Scientist: How does an antibody grip a mostly helical surface where greasy side chains lie among small polar residues and exposed acids? It has to cover the nonpolar parts without stranding a charge. Our target is an acylphosphatase from Actinomycetes, and the binder is an antibody Fv.

Target sequence: MSTVHVHVIVRGRVQGVGFRWFTQSAAESLGVAGTVRNCADGTVKAELEGPEEDVDSVVAMLHRGPGMSRVDGVETMPAAVTGMSGFRVTG

Starting Fv: VH: DVHLQESGPGLVKPSQSLSLTCYVTGYSITSAGIWTWIRQFPGNKLEWMGYILGDIYDAYNPSLKNRISITRDTSKNQFFLKLNSVTAEDTASYYCAALMTQPGKKTAYWGQGTTLTVSS VL: QIVLTQSPAIMSASPGEKVTLTCSASSTVSSRKFYWYQQKPGSSPKLWIYSASNLASGVPARFSGSGSGTSYSLTISSLEAEDGASYFCHQFNVDQWTFGGGTKLEIK

Backbone model:
């Protein structure tokens, strides 16, 4: 079981709808480390690091998002594992 | 030791609601995990009913979507199944289960199951 | 909706034989999200193989799993009497979980 790190970009009506809290809760419940933030371009960006199966599950949940959101797309890009612990909202 | 145990009525009349409780010991339901209900029909077919993840994410079998809910009570370390408007086709053994990831492995814990009969 | 098909529903074999159980999917399933469960009469299912090929804790080394895409198998290299059980394949999708119909393995 390999550890992976992915950069994630979420597009749509995804700010001001509880998306960061949703992401933190999903990641913490699945034991995935990382960060999430709102971006000036209207996207939500996340870093997810953990067992590949669990990271994939968090990404799949981001495709639905919280009930008030509309998710138009989720992009992932692999990155080097950095040894993250815990999950934080950074902006 | 993580342990799950179902409790429920055993017998329910058609059109009534089924309510089941999963008692969890040895692990907090607020910790990492997917908290799930699965049933097994006569003839051994398994059917996923749904799961919850925290208070913010749920997923339900589309065939049950209009009559199922799964909830939790973190103060009691329990989670629940409610299935409305039952018919004889809901007769099955009902299991609660938890899927968990530990470093380097996956584990699944299942309760013993409880048989529900829907009959007049 | 993904359908998992296990055939035959019942299989018989003798101790010492190599046994292969198969599961086919109606469309591609990620091997990382493909599982096998063992269930003995009167007991709940137990996770047996996760992510197509990883043995769950306590599973004897004579078991192995393989496959990708739409075709998966569970192999017992030398059957033991205690291996008689029903075996279910399972795929995890965040919004939909699917089980195969099971294969009951009977020991001659």
């Amino acid at each position: 079981m390999s550890t992976v790190h992915v950069h994630v970009i979420v597009r749509g009506r995804v700010q001001g709808v509880g998306f960061r809290w949703f992401t933190q809760s999903a990641a913490e419940s699945l034991g995935v480390a990382g960060t999430v933030r709102n971006c000036a371009d209207g996207t939500v960006k996340a870093e997810l690091e953990g067992p590949e199966e669990d990271v994939d599950s968090v990404v799949a949940m981001l495709h639905r998002g919280p009930g008030m959101s509309r998710v138009d797309g989720v992009e992932t890009m692999p990155a080097a594992v950095t040894g993250m612990s815990g999950f934080r909202v950074t902006g | 030791d993580v342990h799950l145990q179902e409790s429920g009525p055993g017998l329910v009349k058609p059109s009534q609601s089924l309510s089941l409780t999963c008692y969890v010991t040895g692990y907090s339901i607020t910790s990492a995990g997917i908290w799930t209900w699965i049933r097994q029909f006569p003839g051994n077919k398994l059917e996923w009913m749904g799961y919850i993840l925290g208070d913010i994410y749920d997923a339900y079998n589309p065939s049950l979507k209009n009559r199922i809910s799964i909830t939790r009570d973190t103060s009691k370390n329990q989670f629940f199944l409610k299935l409305n408007s039952v018919t004889a086709e809901d007769t099955a053994s009902y299991y609660c289960a938890a899927l968990m990831t530990q470093p380097g492995k996956k584990t699944a814990y299942w309760g013993q199951g409880t048989t529900l009969t829907v009959s007049s | 909706q993904i359908v998992l098909t296990q055939s035959p529903a019942i299989m018989s074999a003798s101790p010492g034989e190599k046994v292969t159980l198969t599961c086919s999917a109606s469309s591609t399933v990620s091997s990382r999200k493909f599982y096998w469960y063992q269930q003995k009469p009167g007991s709940s299912p137990k996770l047996w193989i996760y992510s197509a090929s990883n043995l769950a804790s306590g599973v004897p080394a004579r078991f192995s799993g393989s496959g990708s895409g739409t075709s998966y198998s569970l192999t017992i290299s030398s059957l033991e009497a205690e291996d008689g059980a029903s075996y279910f394949c399972h795929q995890f999708n965040v919004d939909q979980w699917t089980f195969g119909g099971g294969t009951k393995l009977e020991i001659k």

Colleague: That calls for matching both shape and polarity. Every structure and outcome here is computed, and nothing is measured. Numbering runs sequentially along each chain, without an antibody scheme. Each mutant is compared with the incumbent, the best design so far.

Scientist: What happens with heavy-chain Ile56→Phe, in CDR-H2?

Colleague: The starting design has no reliable pose, so Ile56 has no assignable partners. With the swap, computed binding goes up, and this mutant becomes the incumbent. Phe56 rests against target Phe22. A broad aromatic ring probably covers that nonpolar surface better than a short, branched side chain.

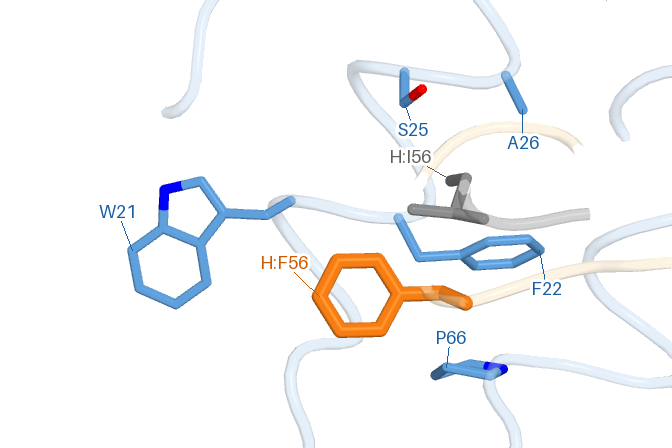
Heavy-chain Ile56→Phe near target Trp21, Phe22 and Pro66, with the old side chain gray, the new one orange and target residues blue. Dashes in these pictures mark polar contacts in a single prediction; a bond that most other predictions lack is treated as absent in the text.

Scientist: And heavy-chain Asp58→Gly, in the same loop?

Colleague: Asp58 holds target Arg64 through a salt bridge and a backbone hydrogen bond. The swap is predicted to be harmless but no gain, so the incumbent stays. Glycine keeps the hydrogen bond and loses the bridge, while light-chain Arg32 leaves target Met1. The bridge seems dispensable, perhaps because water competes for both charges.

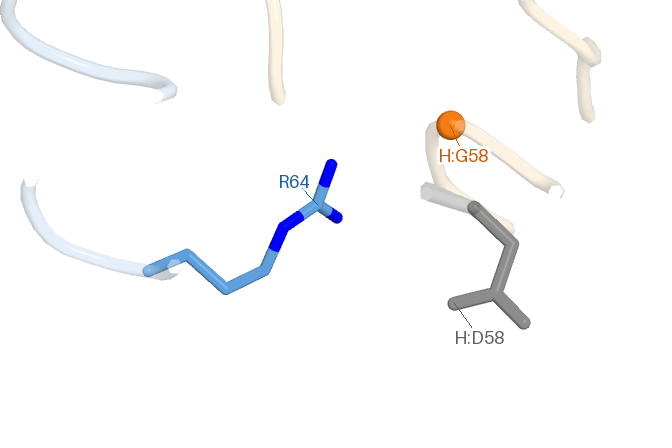
Heavy-chain Asp58→Gly beside target Arg64.

Scientist: What about heavy-chain Leu53→Met?

Colleague: This CDR-H2 leucine lies against target Ser25, Ala26 and Met61. The modelled interface deteriorates, so Leu53 remains. The mutant has no dependable pose to inspect, but a longer, more flexible chain may fill that space less snugly.

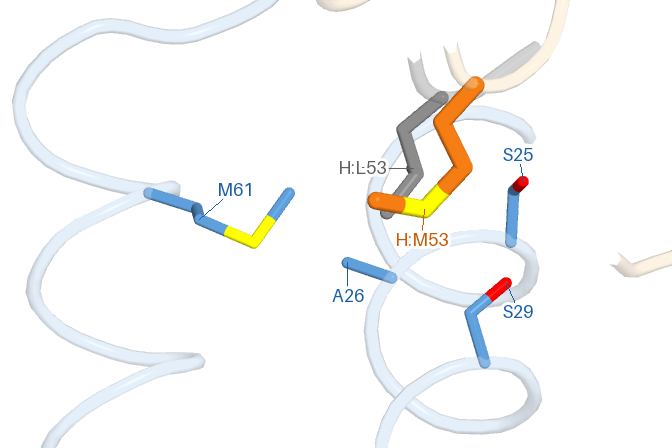
Heavy-chain Leu53→Met with target Ser25, Ala26, Ser29 and Met61.

Scientist: How does light-chain Val94→Trp fare?

Colleague: Val94, in CDR-L3, touches target Ser57 and Met61. The mutant underperforms in silico and is set aside. Its placement is uncertain, so I can only infer that the indole is too bulky for a spot against a helix.

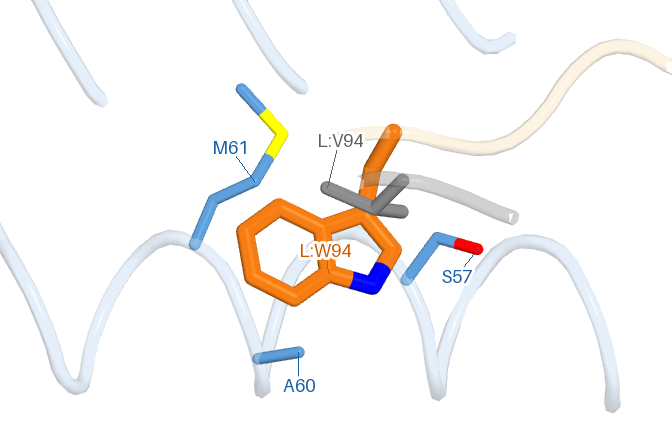
Light-chain Val94→Trp with target Ser57, Ala60 and Met61.

Scientist: Suppose we take heavy-chain Phe56→Ile + light-chain Val94→Ile.

Colleague: Phe56 contacts target Phe22, and Val94 contacts target Ser57 and Met61. The predicted effect is negative, and neither swap is kept. No trustworthy pose emerges. Undoing the earlier aromatic gain could explain that, but this pair cannot separate the two effects.

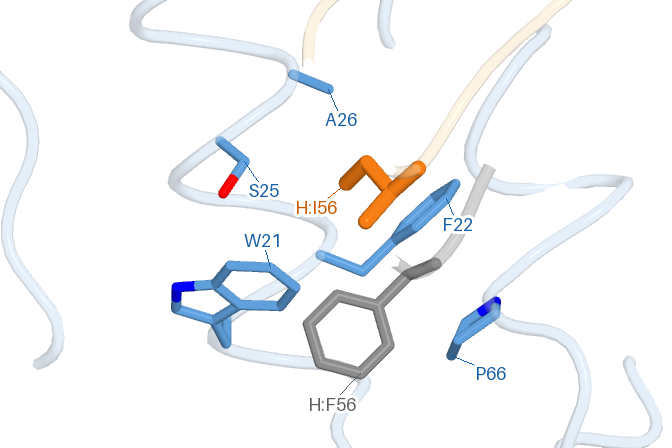
Heavy-chain Phe56→Ile near target Trp21, Phe22 and Pro66.

Scientist: What does heavy-chain Gly33→Ser do in CDR-H1?

Colleague: Gly33 makes a backbone hydrogen bond to target Ser29. Computed binding goes down, so glycine stays. The mutant doesn't settle convincingly on the target. Even a small side chain may obstruct such a close approach, or disfavor a backbone conformation that glycine allows.

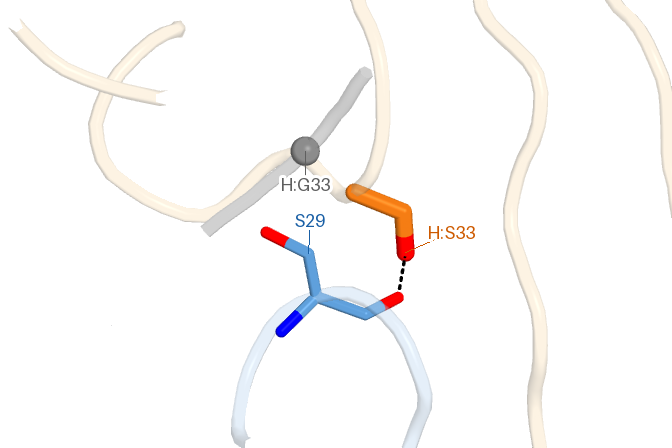
Heavy-chain Gly33→Ser beside target Ser29.

Scientist: Take heavy-chain Pro103→Asn + light-chain Asn93→Asp.

Colleague: They sit in CDR-H3 and CDR-L3 respectively, and neither touches the target consistently. The mutant outperforms the incumbent in silico, and both swaps carry forward. The new residues make no lasting contact either, so contacts don't explain the gain. Loop conformation might, but neither swap can be credited alone.

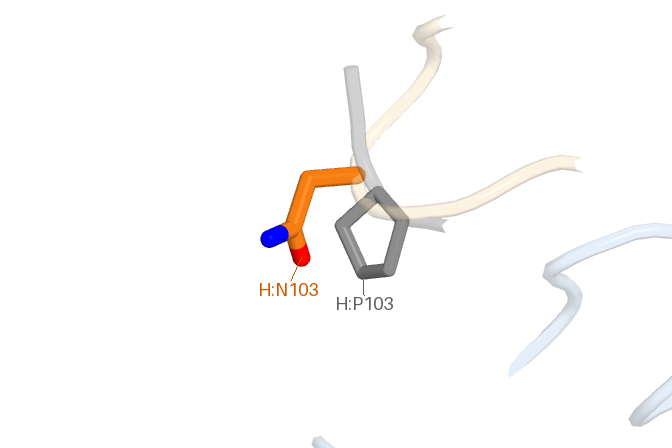
Heavy-chain Pro103→Asn, with no target residue close enough to draw.

Scientist: What comes of light-chain Ser30→Lys?

Colleague: This CDR-L1 serine has no persistent target partner at this stage. Computed binding is essentially unchanged, and the incumbent keeps Ser30. Lysine does lie along target Glu53 and form a salt bridge with target Asp56. The cost of ordering and desolvating its long side chain may cancel the attraction.

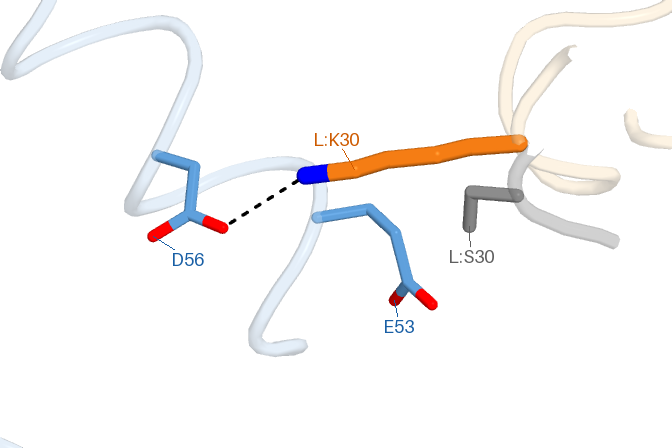
Light-chain Ser30→Lys with target Glu53 and Asp56.

Scientist: And light-chain Lys33→His, further along that loop?

Colleague: Lys33 only grazes target Glu53 and Ser57. The modelled interface improves greatly, giving a new incumbent. His33 packs against target Glu53 and hydrogen-bonds to target Asp54. Elsewhere, heavy-chain Thr101 gains hydrogen bonds to the backbone of target Ser29, light-chain Arg32 reaches target Pro51, and heavy-chain Asp58 loses its salt bridge to target Arg64. The compact ring probably fits beside the acids in a way that lets both chains seat better.

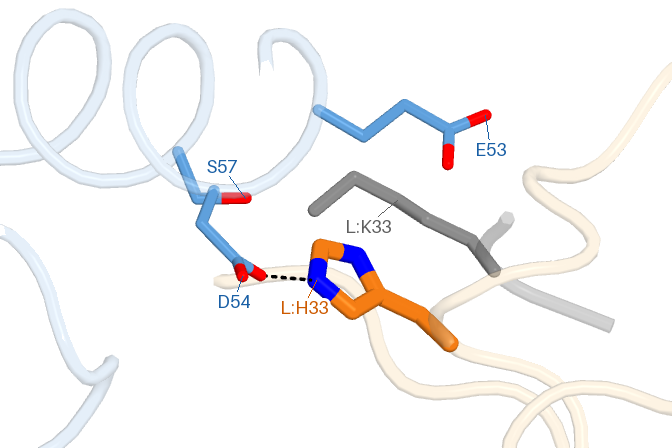
Light-chain Lys33→His with target Glu53, Asp54 and Ser57.

Scientist: How about heavy-chain Ala32→Gly?

Colleague: Ala32, in CDR-H1, leans on target Glu28. The swap is predicted to be helpful and joins the incumbent. Gly32 merely brushes target Ser29, so added contact doesn't account for it. Removing the methyl may relieve crowding or let the loop bend more comfortably.

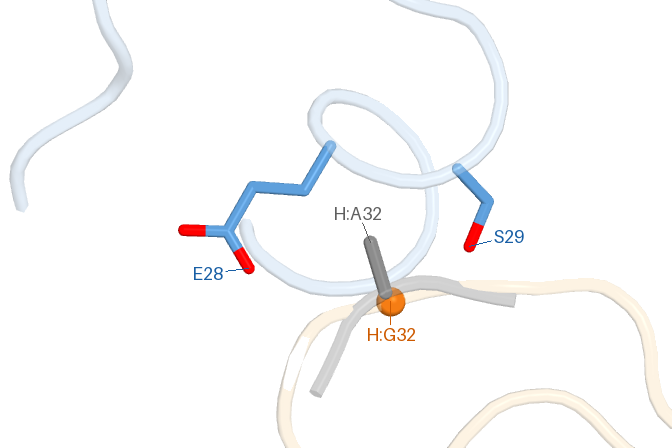
Heavy-chain Ala32→Gly with target Glu28 and Ser29.

Scientist: What happens with heavy-chain Phe56→Ile + Gln102→Gly?

Colleague: Phe56 now rests on target Pro66 and shares a backbone-to-backbone hydrogen bond with target Gly67. Gln102, in CDR-H3, has no regular partner. Computed binding goes down sharply, and the incumbent stands. The pose becomes unreliable. Losing the ring against proline is a plausible cause, though glycine could also loosen CDR-H3.

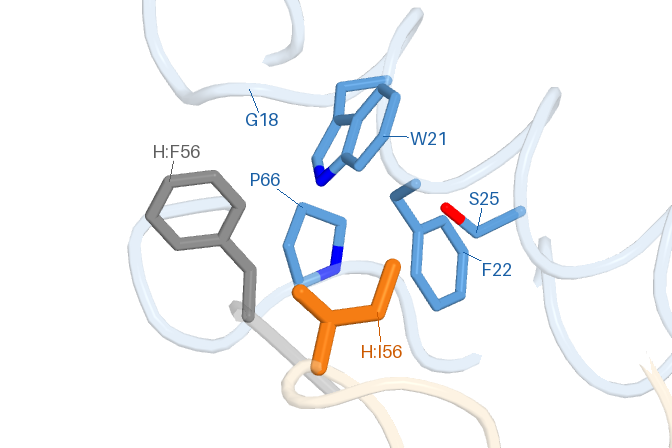
Heavy-chain Phe56→Ile near target Trp21, Phe22 and Pro66.

Scientist: And heavy-chain Gln102→Gly + light-chain Val94→Ile?

Colleague: Gln102 makes no sustained contact, while Val94 still meets target Ser57 and Met61. The predicted effect is strongly negative, so both are dropped. There is no credible pose to examine. This loss occurs with heavy-chain Phe56 intact, but the pair doesn't reveal which swap is responsible.

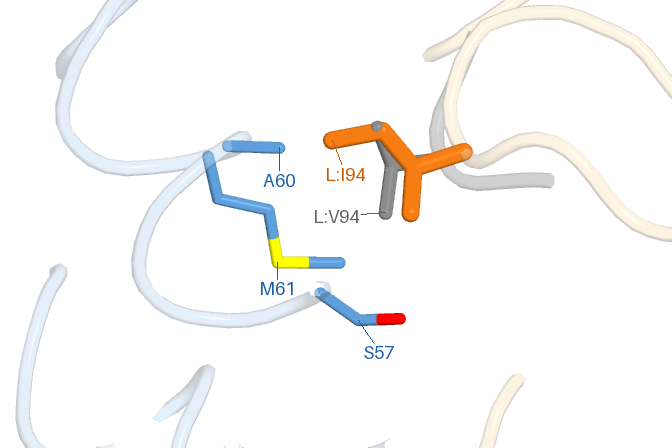
Light-chain Val94→Ile with target Ser57, Ala60 and Met61.

Scientist: What does light-chain His33→Arg do?

Colleague: His33 has its packing against target Glu53 and its hydrogen bond to target Asp54. The swap is predicted to be very harmful, and histidine stays. The arginine mutant cannot be placed with confidence. Since lysine also trails histidine here, compact shape and hydrogen-bond geometry seem to matter more than a long, positively charged side chain.

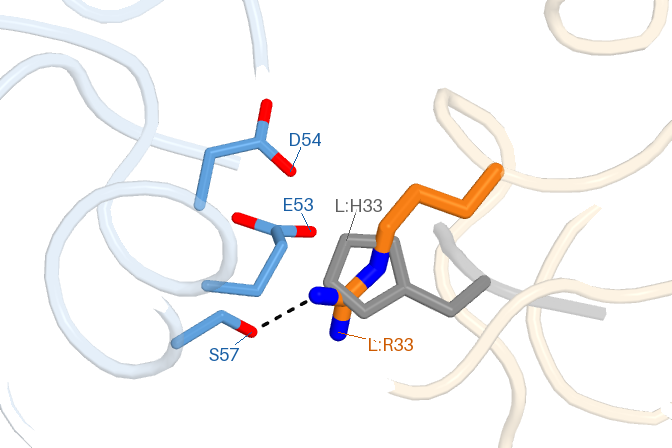
Light-chain His33→Arg with target Glu53, Asp54 and Ser57.

Scientist: Consider heavy-chain Gly32→Leu + Gly33→Ser.

Colleague: Gly32 lightly touches target Ser29, and Gly33 hydrogen-bonds to it through the backbone. The modelled interface deteriorates badly, so both glycines remain. No clear pose survives. Ser33 is already unfavorable alone, which leaves leucine's share unknown, but the result fits a loop with little room for side chains.

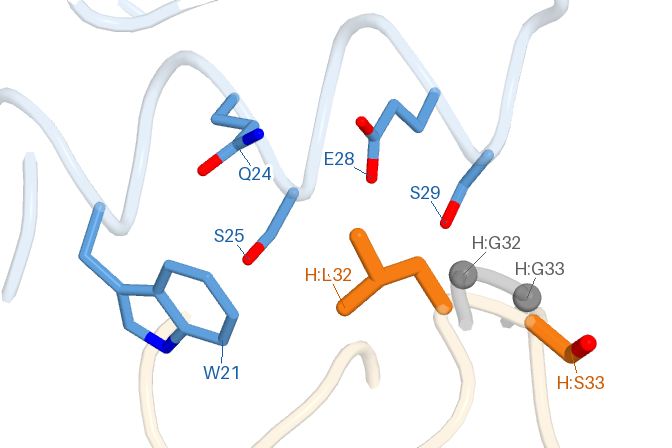
Heavy-chain Gly32→Leu + Gly33→Ser near target Ser25, Glu28 and Ser29.

Scientist: What about heavy-chain Tyr57→Trp?

Colleague: This CDR-H2 tyrosine nestles among target Phe22, Met61, Arg64 and Gly65. The mutant underperforms in silico by a wide margin, and Tyr57 is retained. Its pose is too uncertain to read. A space bordered by both helix and loop residues may accept one ring but not tryptophan's fused pair.

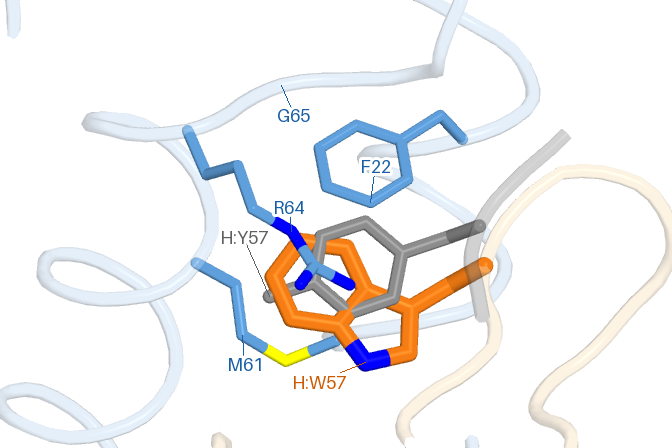
Heavy-chain Tyr57→Trp with target Phe22, Met61, Arg64 and Gly65.

Scientist: How does light-chain Val94→Ile fare by itself?

Colleague: Valine sits against target Ser57 and Met61, as before. Computed binding goes down steeply, so the incumbent holds. Ile94 keeps those partners and adds target Ala60. Heavy-chain Tyr57 gains a hydrogen bond to target Arg64, while light-chain Arg32 stops packing against target Asp54. The added contacts evidently don't compensate. Given the tryptophan result too, extra bulk may nudge the light chain out of position. This swap could explain much of the loss in the earlier pairs containing it.

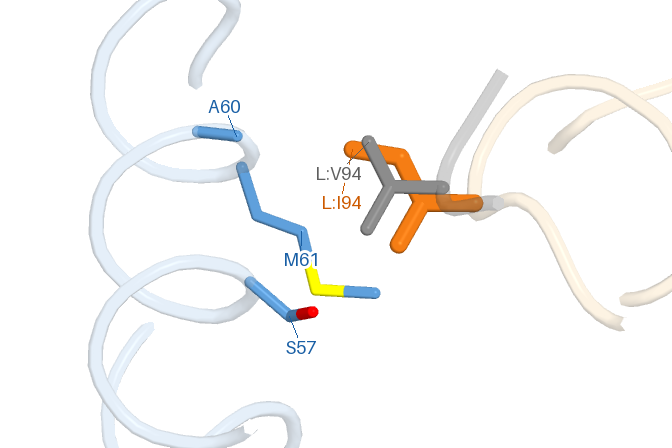
Light-chain Val94→Ile with target Ser57, Ala60 and Met61.

Scientist: And heavy-chain Leu53→Ile?

Colleague: Leu53 now contacts target Phe22, Ser25, Ala26 and Met61. The predicted effect is heavily negative, and leucine stays. Isoleucine keeps target Ser25 and Met61 and picks up Ser29, but loses Phe22 and Ala26. Heavy-chain Tyr57 also leaves target Gly65, heavy-chain Thr101 loses its backbone-to-backbone bond with target Ser29, and light-chain Arg32 no longer packs against target Asp54. With methionine also unfavorable, leucine's particular branching seems to matter, beyond its size or greasiness.

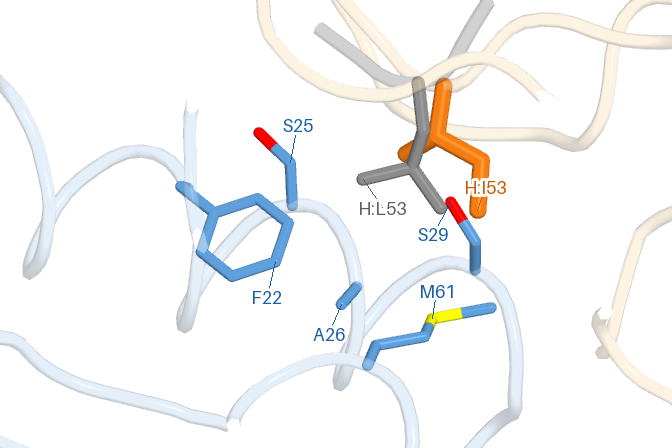
Heavy-chain Leu53→Ile with target Phe22, Ser25, Ala26, Ser29 and Met61.

Scientist: Which design comes out best overall?

Colleague: The one with heavy-chain Ala32→Gly + Ile56→Phe + Pro103→Asn and light-chain Lys33→His + Asn93→Asp. Its predicted binding is far better than the starting design's, and its interface is modelled with confidence.

Final Fv: VH: DVHLQESGPGLVKPSQSLSLTCYVTGYSITSGGIWTWIRQFPGNKLEWMGYILGDFYDAYNPSLKNRISITRDTSKNQFFLKLNSVTAEDTASYYCAALMTQNGKKTAYWGQGTTLTVSS VL: QIVLTQSPAIMSASPGEKVTLTCSASSTVSSRHFYWYQQKPGSSPKLWIYSASNLASGVPARFSGSGSGTSYSLTISSLEAEDGASYFCHQFDVDQWTFGGGTKLEIK

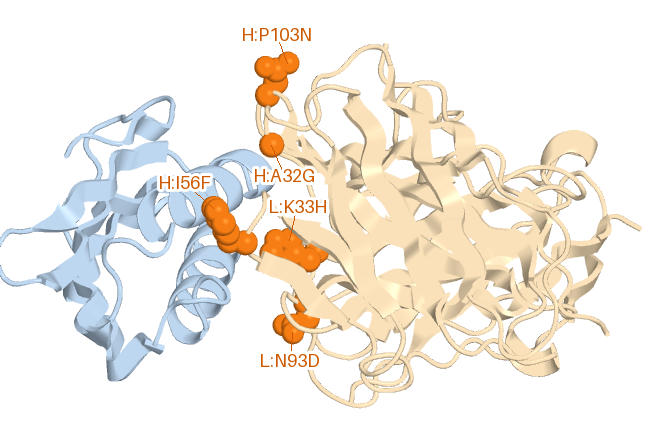
The final complex, with the target pale blue, the binder pale orange and side chains that differ from the start as orange spheres.

Scientist: So what does this target want from a binder?

Colleague: The predictions favor closely fitted side chains over the nonpolar patch around target Phe22, Met61 and Pro66. That means leucine at heavy-chain 53, phenylalanine at 56 and tyrosine at 57, with a small valine at light-chain 94. Light-chain Phe92 also covers target Leu30.

Near target Ser29, they favor glycines at heavy-chain 32 and 33, with heavy-chain Thr101 bonding to the target's backbone. At the acidic patch of target Glu53 and Asp54, they favor histidine at light-chain 33. Light-chain Ser30 hydrogen-bonds to Glu53, while light-chain Arg32 and heavy-chain Lys106 form salt bridges with Asp54, though no swap tests those two bridges.

The predictions argue against enlarging heavy-chain 33, heavy-chain 57 or light-chain 94, replacing heavy-chain Leu53 with a similar hydrophobe, or putting a long cation at light-chain 33. Salt bridges from heavy-chain 58 or light-chain 30 make little computed difference, so a good fit appears to count for more than an extra charge pair.